Engineer: The target is a helix-turn-helix protein from the Terrabacteria group: MIKSEPRLWLIEKRGANNQQEVASKAGIDRSFYSQIENGSRNPSVNTAKKIAKALNFEWTLFFNQYGGDRQQ

The starting antibody Fv, numbered sequentially along each chain, is: VH: EVQLVESGGGLVQPGGSLKLSCAASGFTFSNYYMNWVRQAPGKGLEWVARILIKPLNYDTYYADSVKDRFTISRDDSKNTAYLQMNNLKTEDTAVYYCARGDLSTGYALDYWGQGTLVTVSS VL: QTVVTQEPSLTVSPGGTVTLTCGSSTGAVTARYAANWVQQKPGQAPRGLIGSTNKRLSGTPARFSGSLLGGKAALTLSGVQPEDEAEYYCLLWYPGAGVFGGGTKLTVL

Here is the predicted structure of the unmutated complex.
């Protein structure tokens, strides 16, 4: 069974805000935001930019590799 | 080979200041969080501070025990992280380790330096 | 004043299986806390073993596995070797802070 990985850096940026607050600020559906956060969906570039603006980070973080060795 | 080398430890009186450096090599430094963790003699590990990467605005976080006294920073052009320690107290006596944080493994502290000793004593 | 709690010491025979646990004073430990396990042998710098609850880091032997068990993070050693005698620290990531447990001294005899 393949399981997606949660985007822990995104959870950290959300901080004390609930998912609904972030989704509303980004102009997207909360369930869609939740799927992006838990790693089961990838955002489009436009959606990534909306979330990044809402939480003040660079949207390219969704698409660029950061960190070290891969898990097999 | 990943290497982290701490420097700048020494003996200092209470109320004094020190600045620690962590020189990194063998990896793309700008892609990793950097952390300071300390260990008082005969005691366990205590997380001290973390600095994030540029896409996360270099945000910084501190343990309550050091907040407002310590400042973590980084210079990606020099592959170096720093810990400025002000108003030092005897309870700050410890070996200070730097450790990189791997975003892809949930901030895992995978590689650590050998540490630098800070002694705060009158 | 968040406290992360580990067993102070555990003993296991060579070849045996032991599970170390890591609890949070704030409630159940979930994947959100990205549990880390760190090994430290006497006179040595620590090294990372496990990140993100269950992900073996580079160089971590396969006999080490991480999991969530009964509302705690867990490190299981199967087929313990004498060289596994060390202190093991759990690290949990809370909003804005990491908190280490007090460490478990593992004795292999």
């Amino acid at each position: 069974m393949i399981k997606s990985e949660p985007r822990l850096w995104l959870i950290e940026k959300r901080g004390a805000n609930n998912q609904q607050e972030v989704a509303s600020k980004a102009g997207i559906d909360r369930s869609f935001y939740s799927q992006i956060e838990n790693g089961s969906r990838n955002p489009s570039v436009n959606t990534a930019k909306k979330i990044a603006k809402a939480l003040n980070f660079e949207w390219t973080l969704f698409f660029n590799q950061y960190g070290g060795d891969r898990q097999q | 080979e990943v290497q982290l080398v701490e420097s700048g430890g020494g003996l200092v009186q209470p109320g004094g200041s020190l600045k620690l450096s962590c020189a990194a090599s063998g990896f793309t430094f700008s892609n990793y969080y950097m952390n300071w963790v300390r260990q008082a003699p005969g005691k366990g590990l205590e997380w001290v501070a973390r600095i994030l990467i540029k896409p996360l605005n270099y945000d910084t976080y501190y343990a309550d025990s050091v907040k407002d006294r310590f400042t973590i920073s980084r210079d990606d052009s020099k592959n170096t992280a720093y810990l400025q320690m002000n108003n030092l107290k005897t309870e700050d006596t410890a070996v200070y380790y730097c450790a990189r944080g791997d975003l892809s493994t949930g901030y895992a502290l995978d590689y650590w330096g050998q540490g630098t000793l800070v002694t705060v004593s009158s | 004043q968040t406290v992360v709690t580990q067993e102070p010491s555990l003993t296991v025979s060579p070849g045996g299986t032991v599970t170390l646990t890591c609890g949070s004073s704030t409630g159940a430990v979930t994947a959100r806390y990205a549990a880390n396990w760190v090994q430290q042998k006497p006179g040595q710098a620590p090294r990372g073993l496990i990140g993100s609850t269950n992900k073996r880091l580079s160089g971590t032997p396969a006999r080490f596995s991480g999991s969530l068990l009964g509302g705690k993070a867990a490190l299981t050693l199967s087929g313990v070797q004498p060289e596994d005698e060390a202190e093991y620290y759990c690290l949990l990531w809370y909003p804005g802070a990491g908190v280490f447990g007090g460490g478990t001294k593992l004795t292999v005899l």

Analyst: Nothing here is measured; every structure and every effect on binding is a model's prediction.

Engineer: VH P55, in CDR-H2, rests against target E58 and Y66 and shares a backbone hydrogen bond with that glutamate. Does P55Q improve the fit?

Analyst: No, predicted binding is about unchanged. Glutamine keeps those contacts and adds a hydrogen bond to target Y66, which may only replace one made with water. The starting design remains the parent, the design each substitution is made on.

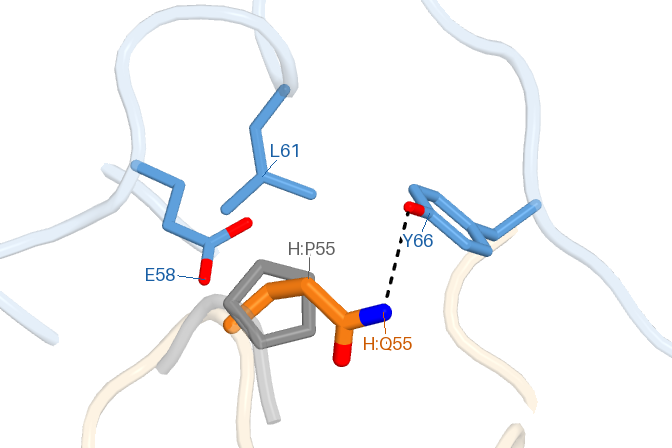
VH P55Q, with the old side chain gray, the new one orange, and target E58, L61 and Y66 blue. In every panel, a dashed line is a polar contact in that particular model; the text follows the consensus of the predictions, so the two can differ.

Engineer: VL G96, in CDR-L3, has no lasting contact with the target. Is the G96S variant going to bind worse?

Analyst: No, it is predicted to bind about equally. Serine doesn't engage the target either, and small contact shifts elsewhere bring no net benefit. The parent keeps glycine.

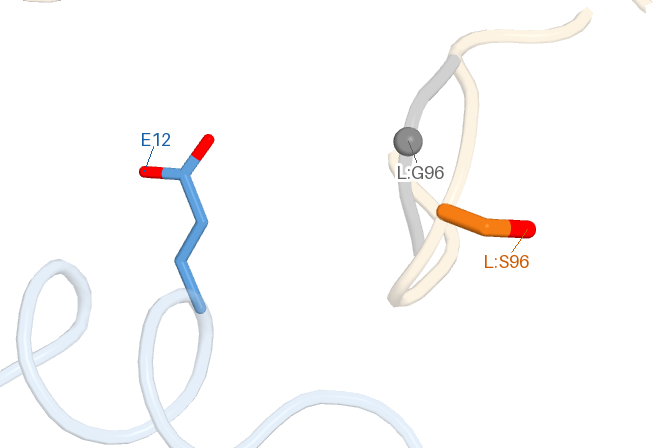
VL G96S with target E12.

Engineer: VH L56, in CDR-H2, lies against the target's helical residues K13 and L61. Is binding better after L56F, or not?

Analyst: It is predicted to be worse, so leucine stays. The variant has no reliable modelled placement, which leaves its contacts unknown. A rigid aromatic ring may be too bulky for this spot.

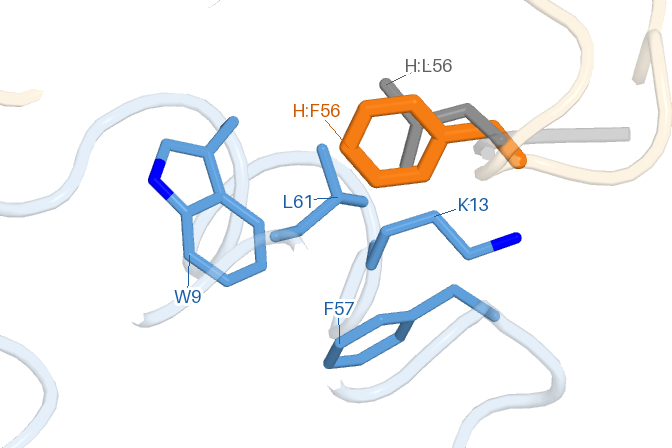
VH L56F with target W9, K13, F57 and L61.

Engineer: Back to VH P55, beside target E58 and Y66. Suppose P55E is introduced. What happens to binding?

Analyst: It is expected to weaken, and proline stays. No dependable pose emerges, but since the similarly sized glutamine is tolerated, the likely trouble is a negative charge next to target E58.

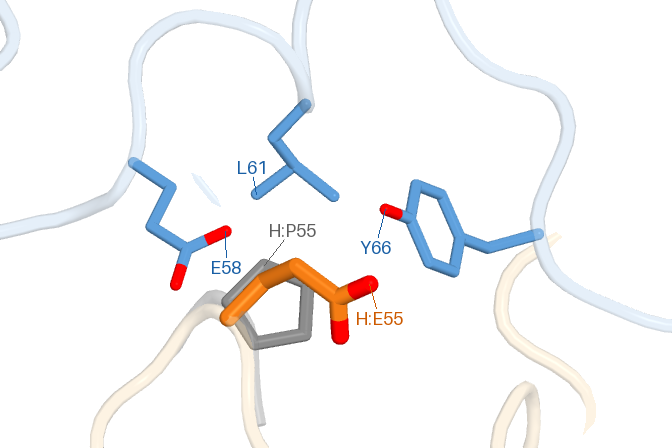
VH P55E, laid onto the parent's pose, with target E58, L61 and Y66.

Engineer: VH N57, also in CDR-H2, hydrogen-bonds to the backbone of target N56. Would N57R be preferred over the parent?

Analyst: Yes, it is predicted to bind better. Arginine hydrogen-bonds to target N56, lies along target N56 and F57, and forms a salt bridge with target E58. Its length and positive charge probably suit this loop, letting it cover more surface and reach the acid. This variant becomes the parent.

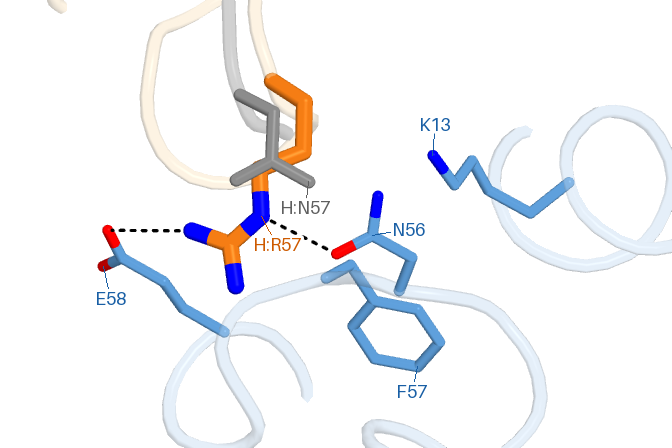
VH N57R with target K13, N56, F57 and E58.

Engineer: VL Y33, in CDR-L1, makes no persistent target contact. Does Y33L improve complementarity?

Analyst: No, computed binding is much the same. Leucine also stays clear of the target, although neighboring VL R32 settles against target I11. The substitution isn't kept.

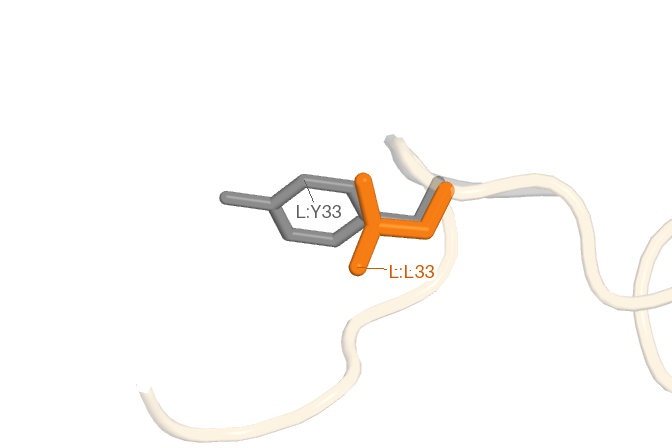
VL Y33L, with no target residue near enough to draw.

Engineer: VH A108, in CDR-H3, also sits away from the target. Will A108S bind worse?

Analyst: No, about equally in the prediction. The added hydroxyl finds no partner on the target, which probably explains the indifference. Alanine stays.

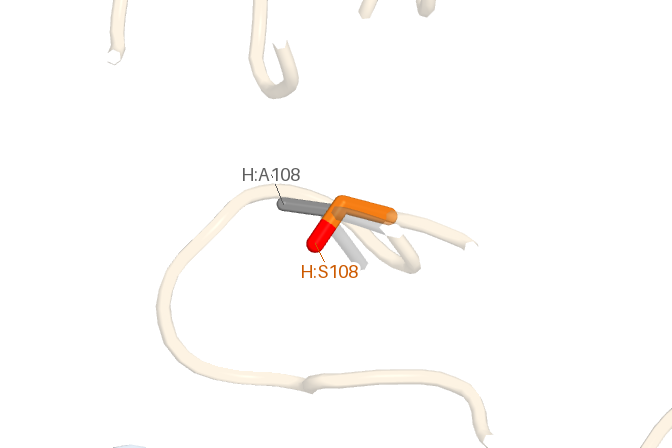
VH A108S, with no target residue within drawing range.

Engineer: VH R50, in CDR-H2, forms a salt bridge with E12 on a target helix. Is binding better after R50K?

Analyst: Yes, it is predicted to be far better. Lysine keeps the salt bridge, while VL W93 now meets target L8, VL P95 meets target I11, and the VH G106 backbone hydrogen-bonds to target E5. VH L103 loses touch with target Y66, and VH Y107 loses its bond to the target L8 backbone. The slimmer cation may let CDR-L3 settle against the helix. The new parent carries VH R50K and N57R.

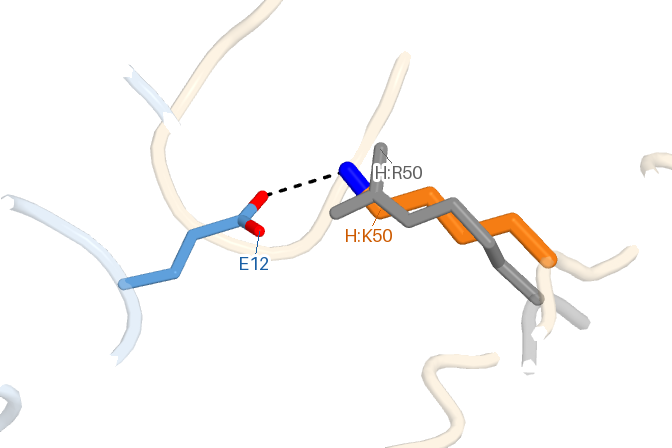
VH R50K with target E12.

Engineer: VH L103, in CDR-H3, leans on target W9. What would L103Y do to binding?

Analyst: It is predicted to weaken greatly. Tyrosine touches target W9, L61 and Y66 and bonds to the backbone of that last residue. Elsewhere, however, VH G106 and Y107 lose their hydrogen bonds to target E5 and E12, and VL W93 leaves target L8. The larger ring may gain local contacts by disturbing the fit along the helix. Leucine stays.

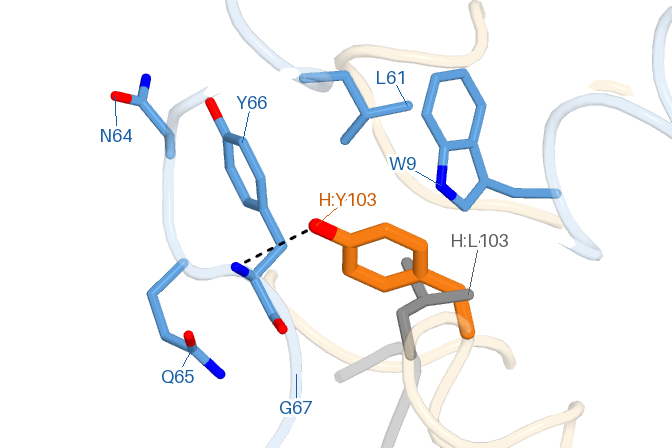
VH L103Y with target W9, L61, N64, Q65, Y66 and G67.

Engineer: VH R57 contacts target N56 and F57 and pairs with target E58. Would R57S be preferred?

Analyst: No, the parent is predicted to bind better and is retained. Serine only grazes target K13 and N56, and the salt bridge is gone. That supports the idea that this position benefits from reach and positive charge.

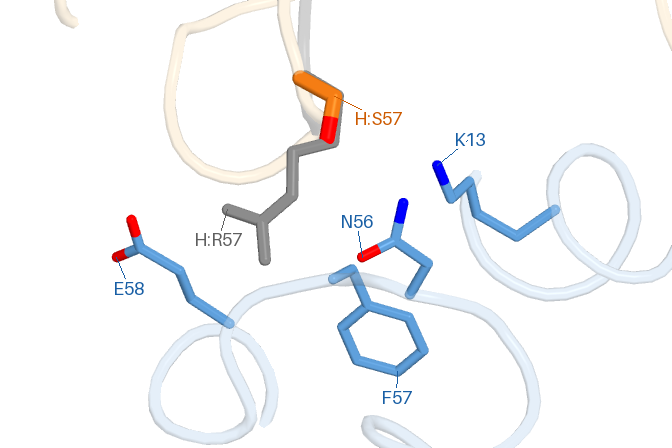
VH R57S with target K13, N56, F57 and E58.

Engineer: VL Y33 still has no stable target contact. Does Y33L improve the interface now that the parent has VH K50?

Analyst: No, predicted binding is again about unchanged. Leucine remains out of contact, VL W93 slips off target L8, and VL R32 approaches the like-charged target R14, with no evident net cost. Tyrosine stays.

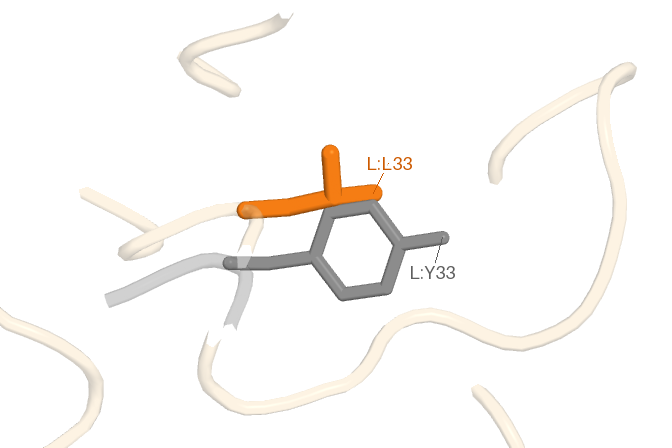
VL Y33L, with no target residue close enough to show.

Engineer: VH Y32, in CDR-H1, lies on target G67 and hydrogen-bonds to the backbone of target G68. Is Y32G going to bind worse?

Analyst: Yes, the prediction is worse. Glycine holds neither contact, and VH D102 also comes away from target G67. New contacts around target E12, K13 and F57 apparently don't compensate. A glycine-rich target loop exposes its backbone, which probably suits a flat ring tipped with a hydroxyl. The parent stands.

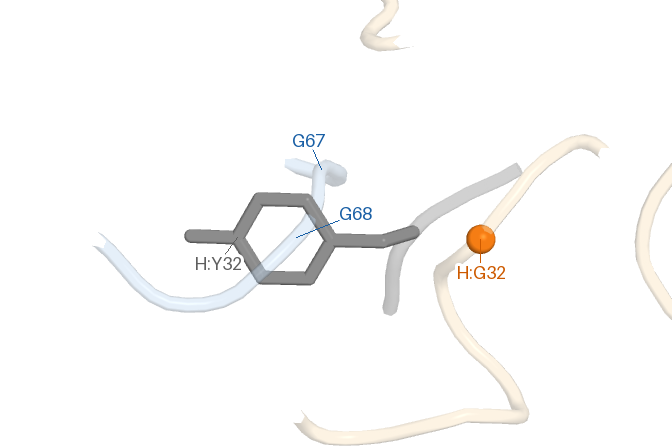
VH Y32G with target G67 and G68.

Engineer: In this parent, the backbone of VL G96 hydrogen-bonds to target E12. Is binding better after G96N, or not?

Analyst: It is predicted to be far worse. That bond disappears, and VL W93 and P95 lose their hold on target L8 and I11. Glycine may permit a close approach or backbone shape that asparagine disrupts. Serine's neutral result comes from a parent without this bond, so it may not carry over. Glycine stays.

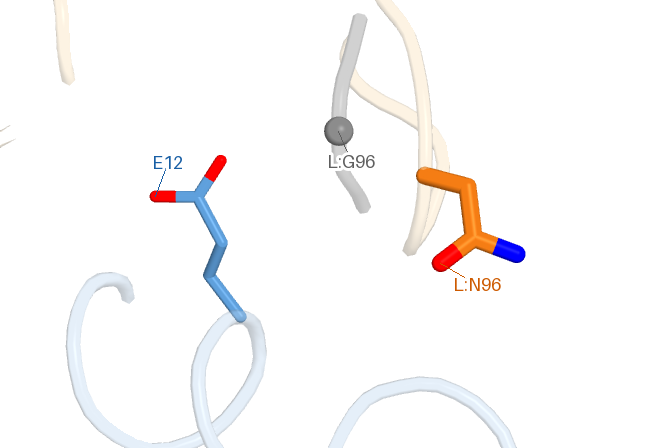
VL G96N with target E12.

Engineer: Suppose VH Y32, which engages target G67 and G68, takes the substitution Y32N. What happens?

Analyst: Binding is expected to weaken sharply, so tyrosine stays. Asparagine presumably lacks the ring's surface and reach, but the modelled placement is too uncertain to explain why the penalty exceeds glycine's.

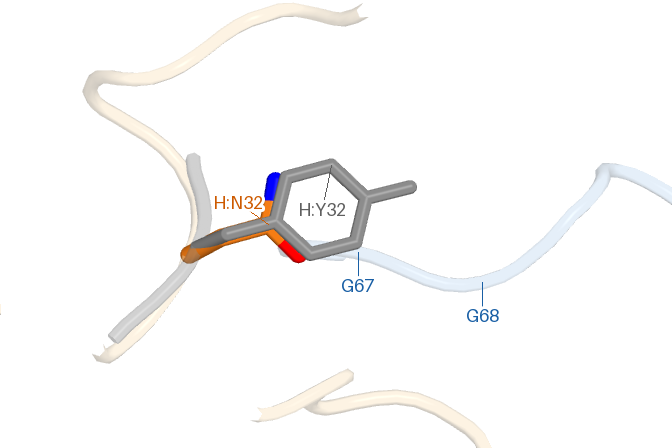
VH Y32N, laid onto the parent's pose, with target G67 and G68.

Engineer: VL G98, in CDR-L3, has no regular contact with the target. Would G98S be preferred over the parent?

Analyst: Yes, it is predicted to bind better. Serine doesn't engage the target itself, but VL W93 now also covers target I11 and E12. VL P95 leaves target I11, and hydrogen bonds from VH G106 and Y107 to target E5 and W9 are lost. The benefit seems indirect, perhaps from a less flexible loop that positions the tryptophan better. VL G98S joins the parent.

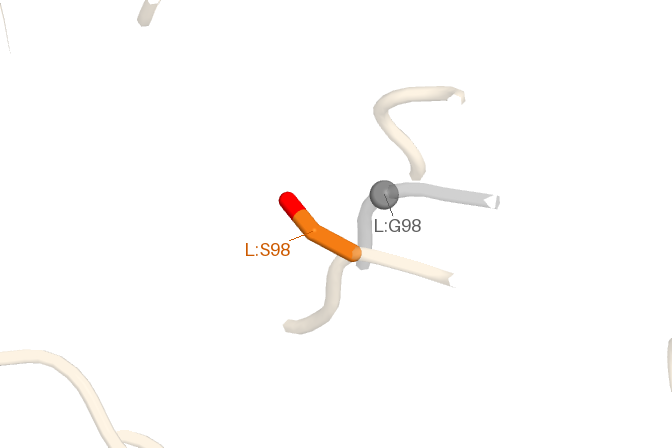
VL G98S, with no target residue near enough to draw.

Engineer: VH L56 now nestles among target W9, K13 and L61. Does L56V improve complementarity?

Analyst: No, predicted binding worsens. The shorter valine only brushes target K13, F57 and L61. With phenylalanine also unfavorable in an earlier round, this site appears to prefer leucine's size and shape, and the parent keeps it.

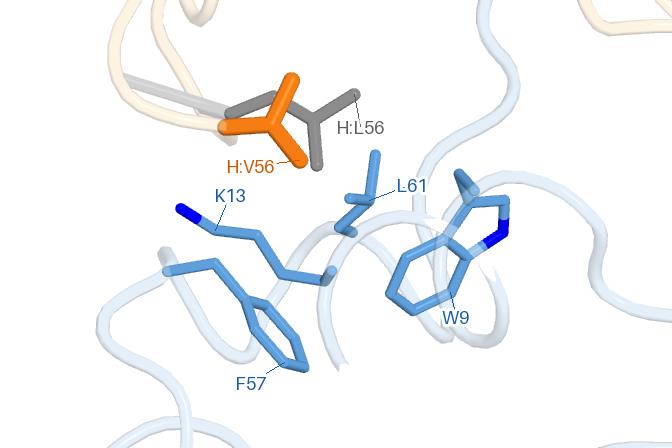
VH L56V with target W9, K13, F57 and L61.

Engineer: VH K50 pairs with target E12. Is the reversal, K50R, going to bind worse?

Analyst: No, it is predicted to bind about equally. Arginine keeps the salt bridge. VL W93 leaves target I11 and VH Y107 trades its bond to target E12 for one to the target L8 backbone, while VH Y32 reaches target D69 and VL S52 bonds to target E5. Lysine's earlier advantage therefore seems to depend on context, and it isn't evident with VL S98 present. The parent keeps lysine.

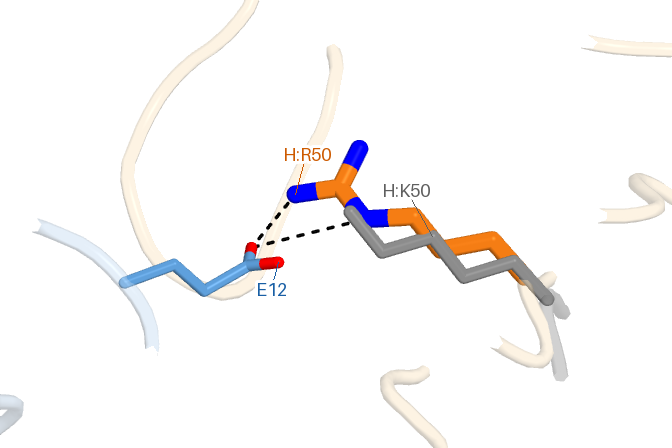
VH K50R with target E12.

Engineer: VH N31, in CDR-H1, sits against target Y66. Is binding better after N31D?

Analyst: Not better; the prediction is essentially unchanged. Aspartate makes only glancing contact with target Y66, G67 and R70, and forms no salt bridge with that arginine. Asparagine stays.

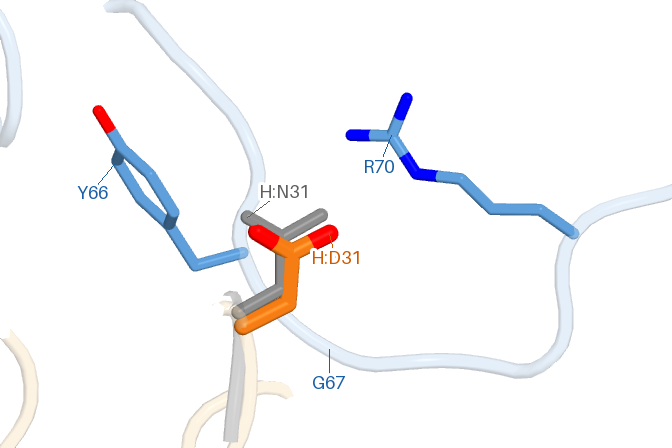
VH N31D with target Y66, G67 and R70.

Engineer: Which design comes out best overall?

Analyst: The one carrying VH R50K, VH N57R and VL G98S. It is predicted to bind far better than the start, with a confidently modelled interface: VH: EVQLVESGGGLVQPGGSLKLSCAASGFTFSNYYMNWVRQAPGKGLEWVAKILIKPLRYDTYYADSVKDRFTISRDDSKNTAYLQMNNLKTEDTAVYYCARGDLSTGYALDYWGQGTLVTVSS VL: QTVVTQEPSLTVSPGGTVTLTCGSSTGAVTARYAANWVQQKPGQAPRGLIGSTNKRLSGTPARFSGSLLGGKAALTLSGVQPEDEAEYYCLLWYPGASVFGGGTKLTVL

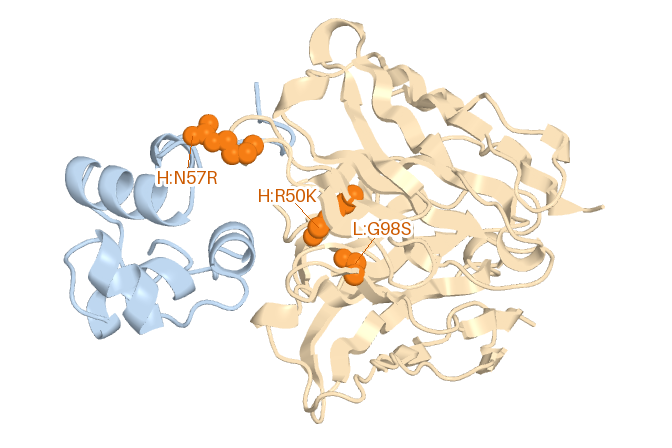
The whole final complex, with the target pale blue, the binder pale orange, and side chains that differ from the start as orange spheres.

Engineer: What does this target want from a binder?

Analyst: The predictions favor positive side chains facing its acids: arginine at VH 57 for target E58, and lysine at VH 50 for target E12, though arginine does about as well there in the final setting. VH R100, VL K55 and VH D59 also form salt bridges, with target D69, E5 and K13 respectively, but no round tests them.

They favor a medium-sized hydrophobic side chain, leucine, at VH 56 among target W9, K13 and L61, and tyrosine at VH 32 against target G67 and G68. The aromatic VH Y107 and VL W93 cover the target helix from L8 to E12, apparently helped by glycine at VL 96 and serine at VL 98.

They disfavor glutamate at VH 55, phenylalanine or valine at VH 56, serine at VH 57, loss of the ring at VH 32, tyrosine at VH 103 and asparagine at VL 96. Extra contacts at one position can accompany weaker predicted binding, so each substitution is best judged across the whole interface.